# Side-chain requirements of a nanobody against the UPF0102 protein DCQ32_11180

An exposed isoleucine, lying between an alanine-rich helix and the edge of a strand, distinguishes the site examined here on DCQ32_11180, a UPF0102 protein from Cyanobacteriota. The binder is a 115-residue nanobody. All structures and outcomes are computed, and none is confirmed by experiment.

Target sequence: MAGLTGAAGEAWVAQYLEAQGWHILARRWRTREAEVDLIAQQNQILIFVEVKTRRAGNWDAGGRSSVSLRKQHQIALGAAQFLAQHPTYIHHNCRFDVAIVAAQGSTFRLTEYLANAFDSGWG

Starting nanobody: QVQLVESGGALVQPGGSLRLSCAASGFIDLIFLMRWYRQAPGKEREWVAGMVTYASSASYEDSVKGRFTISRDDARNTVYLQMNSLKPEDTAVYYCNVEGIGRYWGQGTQVTVSS

Computed backbone of the complex, before any changes:
Amino acid sequence: MAGLTGAAGEAWVAQYLEAQGWHILARRWRTREAEVDLIAQQNQILIFVEVKTRRAGNWDAGGRSSVSLRKQHQIALGAAQFLAQHPTYIHHNCRFDVAIVAAQGSTFRLTEYLANAFDSGWG
Amino acid sequence: QVQLVESGGALVQPGGSLRLSCAASGFIDLIFLMRWYRQAPGKEREWVAGMVTYASSASYEDSVKGRFTISRDDARNTVYLQMNSLKPEDTAVYYCNVEGIGRYWGQGTQVTVSS
């Protein structure tokens, strides 16, 4: 029985983003109503990243990269609450991303990185 | 489809005041950020002011701070920009932006500050 840890996957994605030049502003940012896995900033862009960790070899779930509308609303609420507490970022362009990683022994592999993952699902 | 429509742009003299309005054509659920941008001829669009819907926090670009005030009327689904002590440098097309899960822009309204 293989267990997957969301915290380890999130930490791996945070390092990936740092290598791409992003500054991590928060990890596992929580309020009473919402949770955001990673918040990062580069230039005038602020990203709110949902990290999904998969078991290796789960081919049937390969089409399950989407985030439910309920989860999208929760993440957007978290973004609003973050901005309310950090108004210096209010002029940044907000972006909602999804990172999908697969566990590979003691490390992770990035399966997909979906920038602007929520825009097509609005409405 | 929801559209944003700005209004209130006009020709005014330096030192004058103007209030811009931004109204949505329909219901927008889960709006968390409302902003005003402006674009002068030959320049990039720049952020002017913004506010978060879940808090009474507003933020302003340095050159307009103290002169411009962003506000909203939830009952009318309308965002305002009160502009006081207008300067020729404020001449631009002003755009309303609303952000939630989707991002919406208006078509713009022209503000011209000239004697």

Residues are numbered sequentially along each chain, without an antibody numbering scheme. Each mutant is compared with its parent, the best design at that point.

## 1. Ile101 to Phe

In the binder's CDR3, Ile101 rests against target Gln72, His73, Phe118 and Trp122. Its substitution by Phe appears beneficial to predicted binding, and the mutant becomes the parent. The ring gives up Trp122 but reaches target Ala76 and Phe96, while its backbone hydrogen bonds to that of target Asp119. It probably fills this partly aromatic surface better. Binder Ser57 also gains a hydrogen bond.

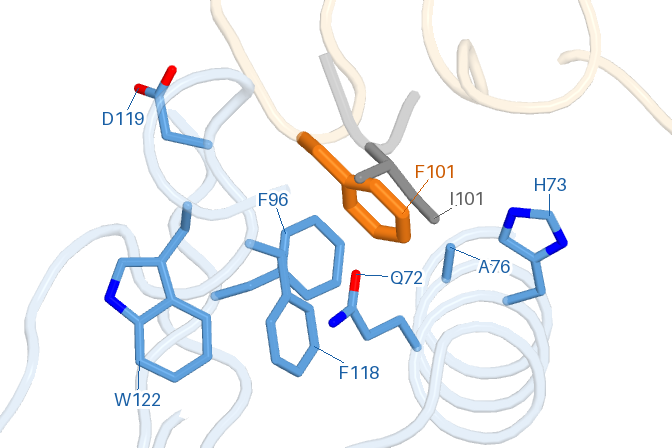
Ile101 (gray) to Phe (orange), with target Gln72, His73, Ala76, Phe96, Phe118, Asp119 and Trp122 in blue. Each close-up shows one of several predicted models, with close polar atoms joined by dashes; only those that persist from model to model count as bonds in the text.

## 2. Ser57 to Asn

Ser57, in CDR2, touches target Ala84 and hydrogen bonds to its backbone. If we introduce Asn, predicted binding holds steady, and the parent is retained. Asn makes the same contacts, suggesting that either small polar group serves.

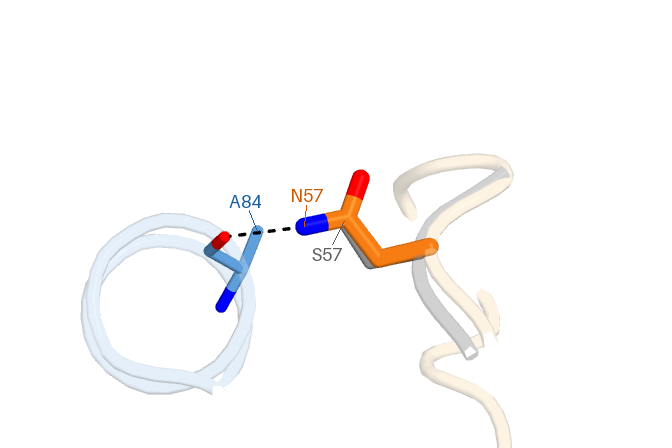
Ser57 to Asn beside target Ala84.

## 3. Arg35 to Tyr, Gly102 to Leu, Tyr104 to Leu

Arg35, in CDR1, hydrogen bonds to the backbone of target Ile90 and His92. In CDR3, Gly102 grazes target Asp119 and Tyr104 has no consistent partner. Together, the substitutions yield a far looser predicted binder and are discarded. The complex is not reliably modelled, so loss of the arginine's bonds is only a plausible cause.

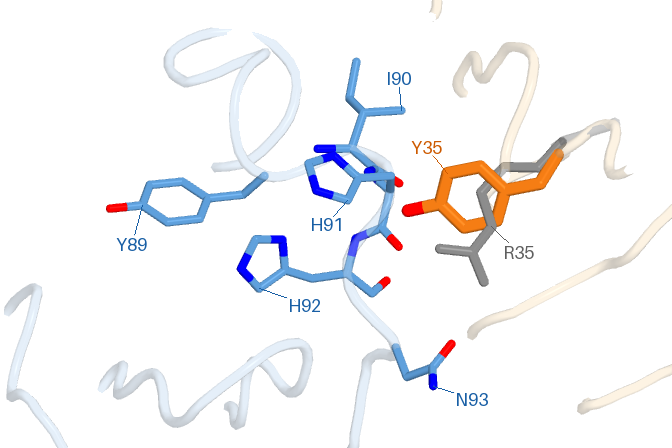
Arg35 to Tyr, laid onto the parent's pose, near target Ile90, His92 and Asn93.

## 4. Ser59 to Leu, Phe101 to Gln, Gly102 to Asp

Ser59, in CDR2, contacts target Ile90, while Phe101 meets target Phe96 and Phe118 and Gly102 borders target Asp119. The combination appears severely detrimental to predicted binding, leaving no dependable pose. Gln would remove aromatic packing and Asp could repel Asp119, but neither effect is isolated.

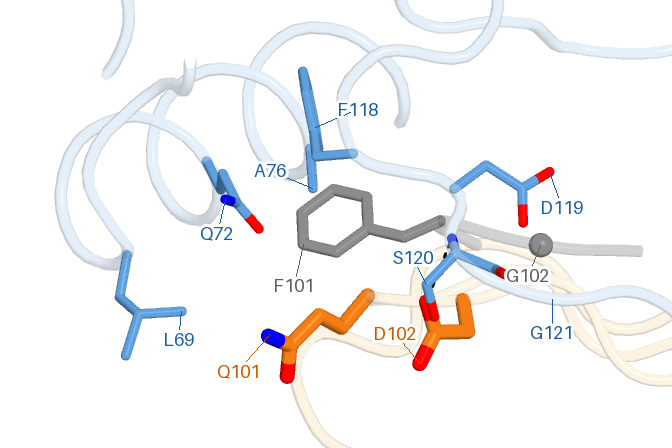
Phe101 to Gln and Gly102 to Asp near target Gln72, Ala76, Phe118 and Asp119.

## 5. Gly50 to Gln, Phe101 to Val

Gly50, in CDR2, lies just within reach of target Ile90, and Phe101 spans the helix and the target's phenylalanines. If we introduce both substitutions, we see much looser predicted binding and an uncertain placement. Val may be too short to replace the ring, Gln may crowd the interface, or both.

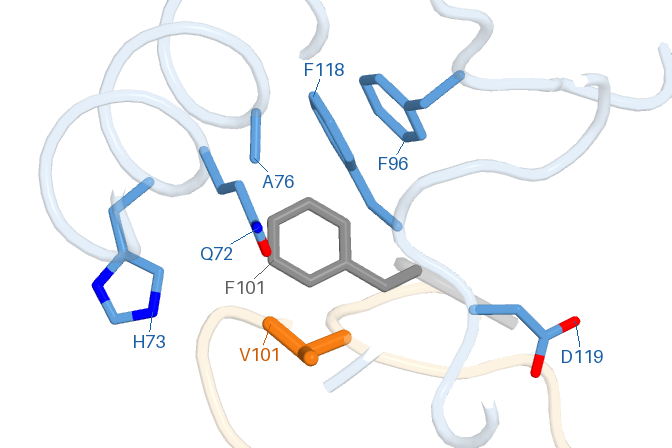
Phe101 to Val, laid onto the parent's pose, among target Ala76, Phe96 and Phe118.

## 6. Leu33 to Ile, Arg35 to His

In CDR1, Leu33 lies against target Ile90, and Arg35 bonds to the backbone there. These substitutions yield a far weaker predicted binder with no trustworthy pose. Although both look conservative, His lacks arginine's reach and is usually neutral, and Ile branches closer to the backbone. Either could disturb the fit.

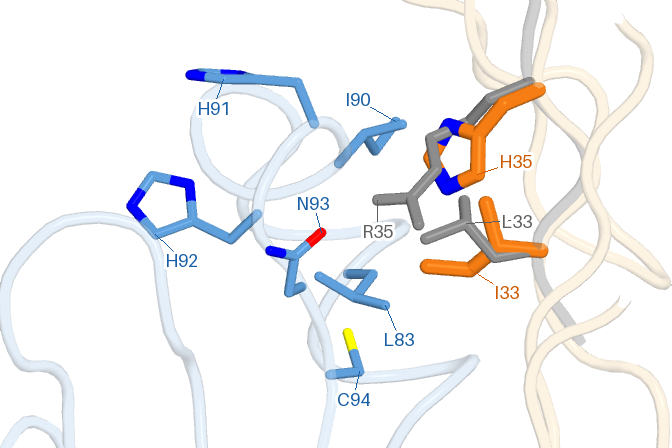
Leu33 to Ile and Arg35 to His facing target Leu83, Ile90, His92 and Cys94.

## 7. Arg35 to Lys, Gly50 to Tyr

Arg35 bridges the backbone of target Ile90 and His92, while Gly50 scarcely meets Ile90. The pair of substitutions appears detrimental to predicted binding and is not kept. Lys bonds only to Ile90, presumably because its amine cannot span what a guanidinium group does. Tyr50 contacts Ile90, but binder Val52 loses that residue and target Leu83, suggesting that the ring displaces existing packing.

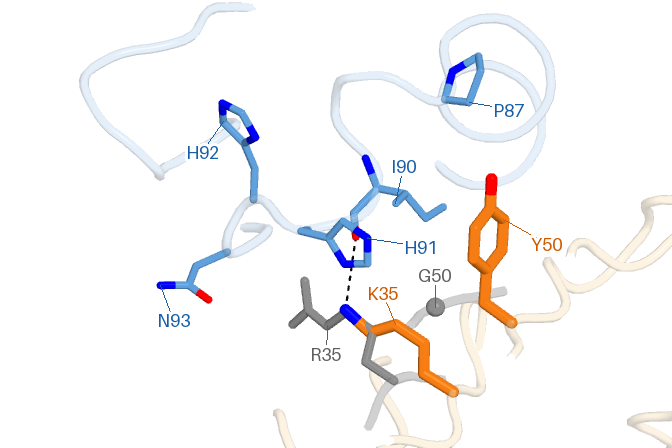
Arg35 to Lys and Gly50 to Tyr around target Pro87, Ile90 and His92.

## 8. Gly102 to His

Gly102 makes only marginal contact with target Asp119. If we introduce His, predicted binding is essentially unchanged, and the parent stands. His touches and hydrogen bonds to Asp119, and binder Arg103 gains a bond to target Asn93. These polar contacts may merely replace bonds to water.

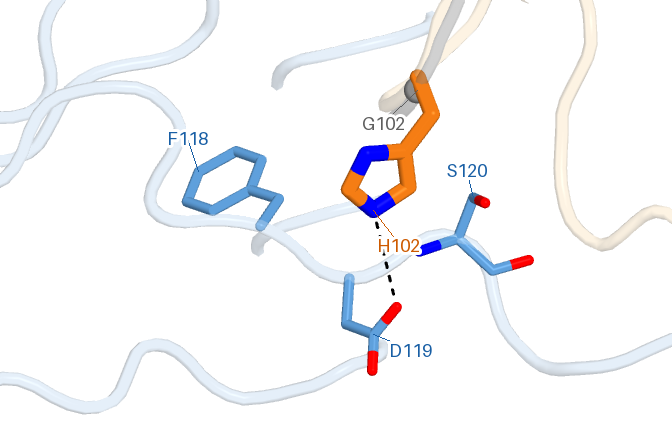
Gly102 to His beside target Phe118, Asp119 and Ser120.

## 9. Leu30 to Trp, Gly50 to Tyr, Val52 to Trp

Leu30, in CDR1, touches target His73. In CDR2, Val52 covers target Ala80, Leu83 and Ile90, with Gly50 at the edge of Ile90. The aromatic substitutions yield a much looser predicted binder whose position is unresolved. Excess bulk is a likely cause, although no single residue can be blamed.

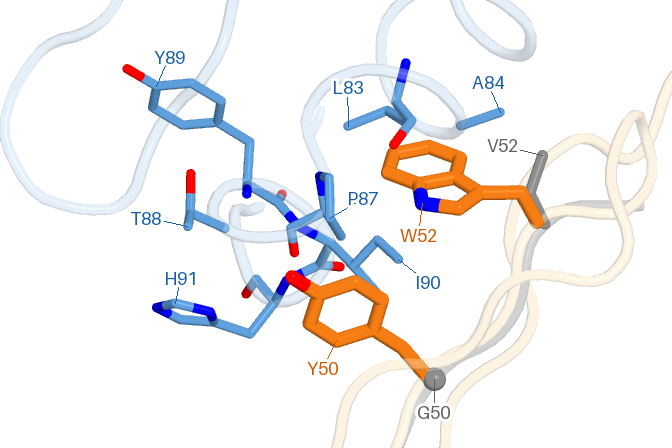
Val52 to Trp and Gly50 to Tyr, laid onto the parent's pose, near target Leu83, Pro87 and Ile90.

## 10. Arg35 to Leu

Here Arg35, the partner of the target backbone at Ile90 and His92, changes alone. Leu appears detrimental to predicted binding, so Arg stays. The aliphatic side chain cannot hydrogen bond and only brushes Ile90, and binder Glu99 loses its hold on target Cys94. Arginine thus seems to support neighbouring polar contacts as well as its own.

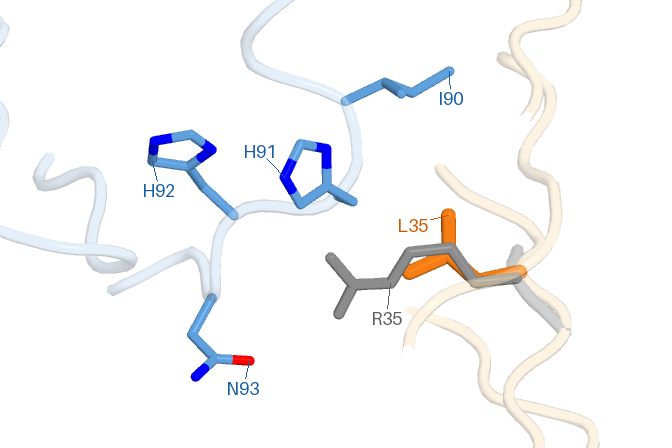
Arg35 to Leu opposite target Ile90, His91, His92 and Asn93.

## 11. Leu30 to Glu, Gly50 to Met

Leu30 leans on target His73, and Gly50 sits close to target Ile90. If we introduce Glu and Met, we see far looser predicted binding, with no reliable contacts to explain it. Every mutant that enlarges position 50 has fared worse, which hints at limited room, but each carries other substitutions.

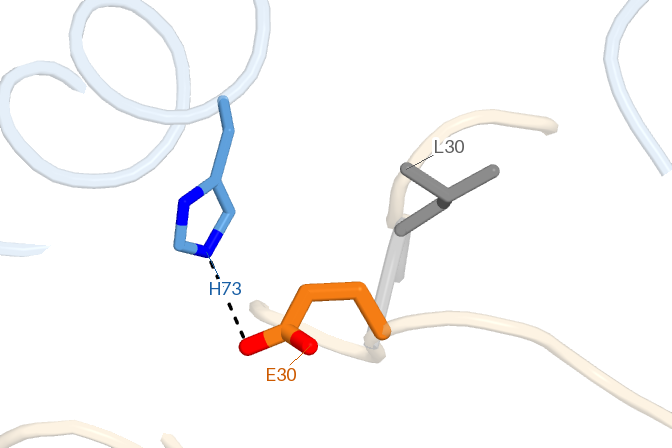
Leu30 to Glu beside target His73.

## 12. Phe32 to Ile

Phe32, in CDR1, contacts target Ala79, Ala80, Leu83, Cys94 and Phe96. Ile, placed here, yields a tighter predicted binder, which becomes the parent. It covers a smaller patch, comprising target Ala76, Ala80 and Phe96. The contacts alone do not explain the gain, although a compact side chain may sit more easily against the helix.

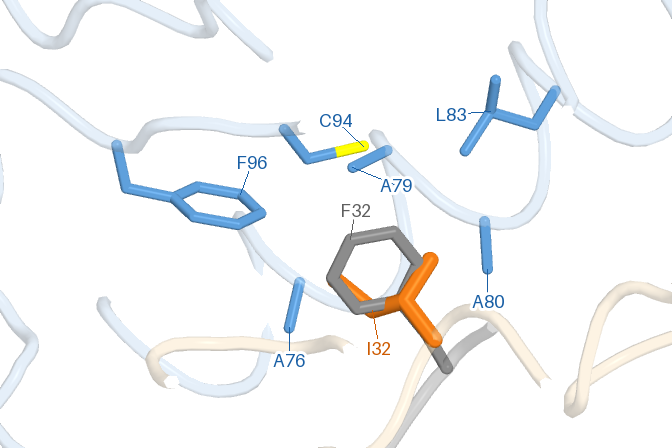
Phe32 to Ile among target Ala76, Ala80, Leu83 and Phe96.

## 13. Glu99 to Thr

Glu99, in CDR3, lies along target Asn93 and Cys94 and hydrogen bonds to the Cys94 backbone. Thr appears strongly detrimental to predicted binding. It hardly reaches Cys94, and binder Ser57 also loses its bond to target Ala84. The short, branched side chain probably cannot replace the carboxylate at the strand edge.

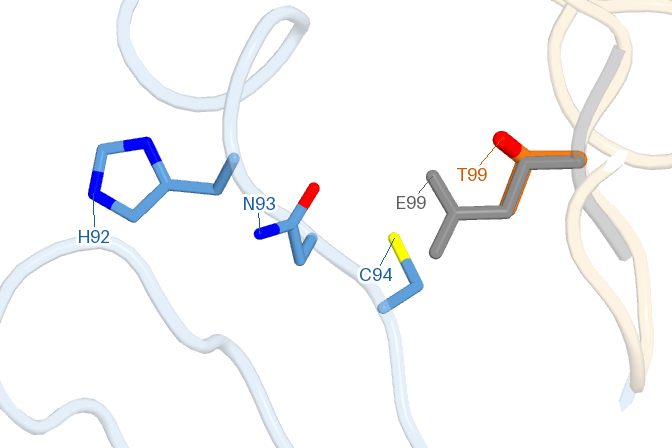
Glu99 to Thr facing target His92, Asn93 and Cys94.

## 14. Glu99 to Lys

The parent retains Glu99 and its bond to target Cys94. If we introduce Lys, predicted binding loosens, and the mutant is set aside. Lys still touches Cys94 but forms no hydrogen bond to it, and binder Phe101 loses target Phe96. Length alone seems insufficient without a suitable acceptor.

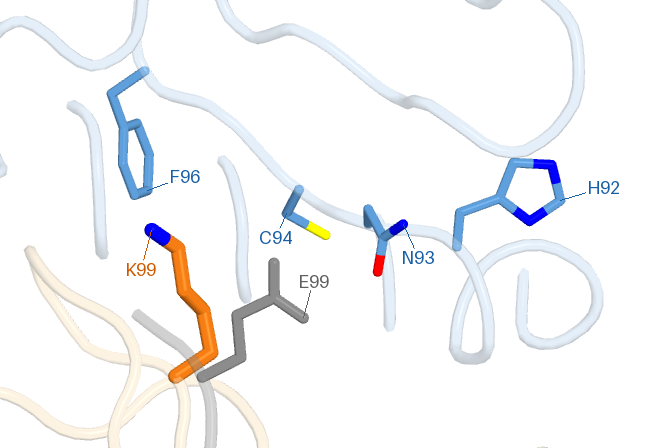
Glu99 to Lys near target Asn93, Cys94 and Phe96.

## 15. Ala55 to Tyr, Ser57 to Thr

In CDR2, Ala55 skims target Ala84, whose backbone bonds to Ser57. The two substitutions yield a tighter predicted binder and are carried forward. Tyr lies across target Ala80, Gln81 and Ala84 and hydrogen bonds to Gln81. Thr contacts target Ala84 and Pro87, here without the backbone bond, and binder Tyr54 loses target Leu77. Fuller coverage of this end of the helix may explain the gain, which belongs to the pair.

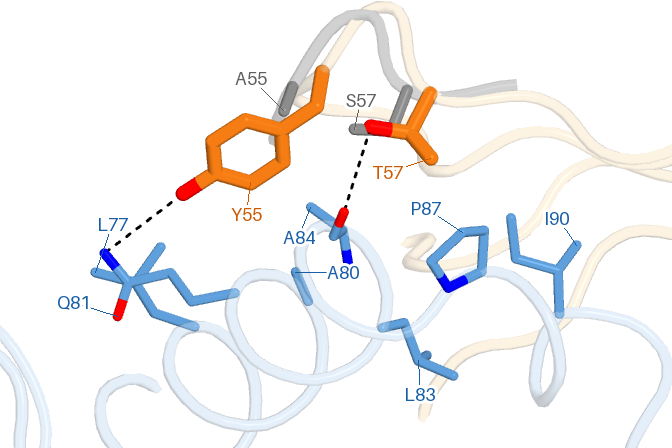
Ala55 to Tyr and Ser57 to Thr along target Ala80, Gln81, Ala84 and Pro87.

## 16. Glu99 to Asp, Gly102 to Arg, Tyr104 to Phe

Glu99 bonds to target Cys94, Gly102 lightly touches target Asp119, and Tyr104 makes no stable contact. The set appears beneficial to predicted binding and gives the new parent. Asp preserves the backbone bond, Arg102 forms a salt bridge with Asp119, and Phe104 remains unengaged. Binder Arg35 also gains a bond to target Asn93. The charge pair is a plausible contributor, though it is not tested alone.

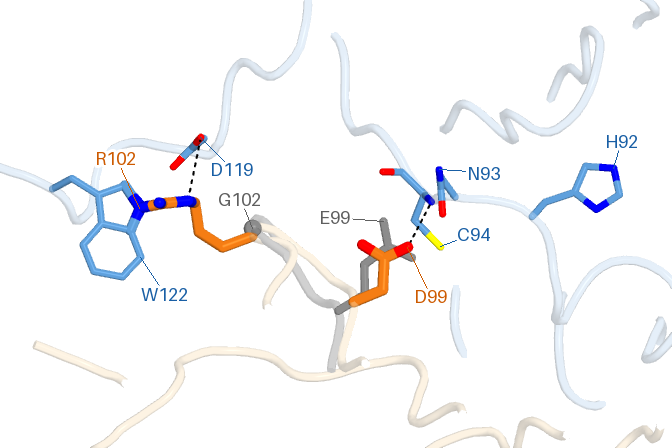
Glu99 to Asp and Gly102 to Arg with target Asn93, Cys94 and Asp119.

## 17. Asp29 to Glu

Asp29, in CDR1, makes glancing contact with target His73. If we introduce Glu, predicted binding stays level, and the parent is kept. Glu finds no lasting partner, consistent with a peripheral position.

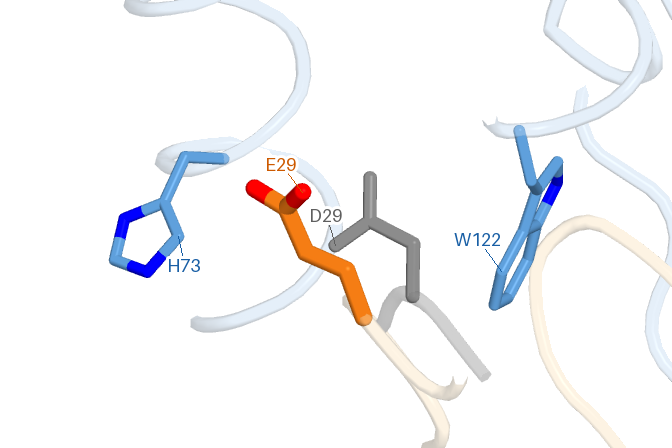
Asp29 to Glu near target His73 and Trp122.

## What the target asks of a binder

The best design is mutant 16, which is predicted to bind far better than the starting nanobody. It carries Phe32 to Ile, Ala55 to Tyr, Ser57 to Thr, Glu99 to Asp, Ile101 to Phe, Gly102 to Arg and Tyr104 to Phe.

Final sequence: QVQLVESGGALVQPGGSLRLSCAASGFIDLIILMRWYRQAPGKEREWVAGMVTYYSTASYEDSVKGRFTISRDDARNTVYLQMNSLKPEDTAVYYCNVDGFRRFWGQGTQVTVSS

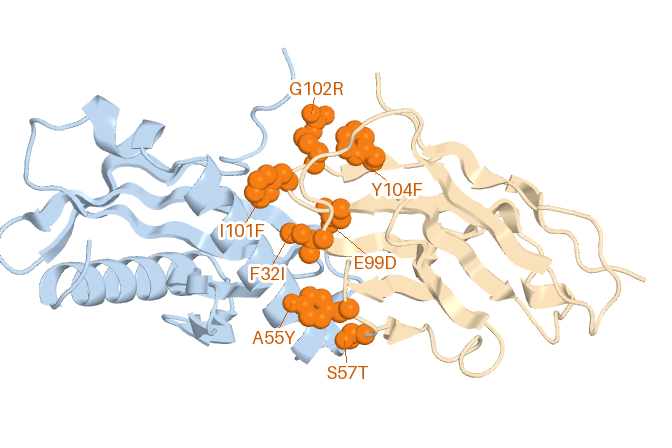
The final complex, with the target pale blue, the binder pale orange and the side chains that differ from the start as orange spheres.

The predictions favor hydrophobic side chains matched in size to the surface: an aromatic ring at binder position 101 against target Phe96 and Phe118, and a compact aliphatic residue at 32 against target Ala76 and Ala80. Binder Leu33, Val52 and Ser59 surround target Ile90, while Tyr55 and Thr57 jointly cover the region around target Ala84. In the final model Thr57 bonds to the Ala84 backbone and Tyr55 lacks its bond to target Gln81, so packing seems the ring's steadier role.

The favored polar contacts are Arg at 35 for the backbone of target Ile90 and His92, a carboxylate at 99 for the backbone of target Cys94, and probably a positive charge at 102 opposite target Asp119. The predictions argue against replacing Arg35 or removing the acid at 99. Less certainly, since the evidence comes from combined substitutions, they also discourage bulk at binder positions 50 and 52 and small or polar residues at 101.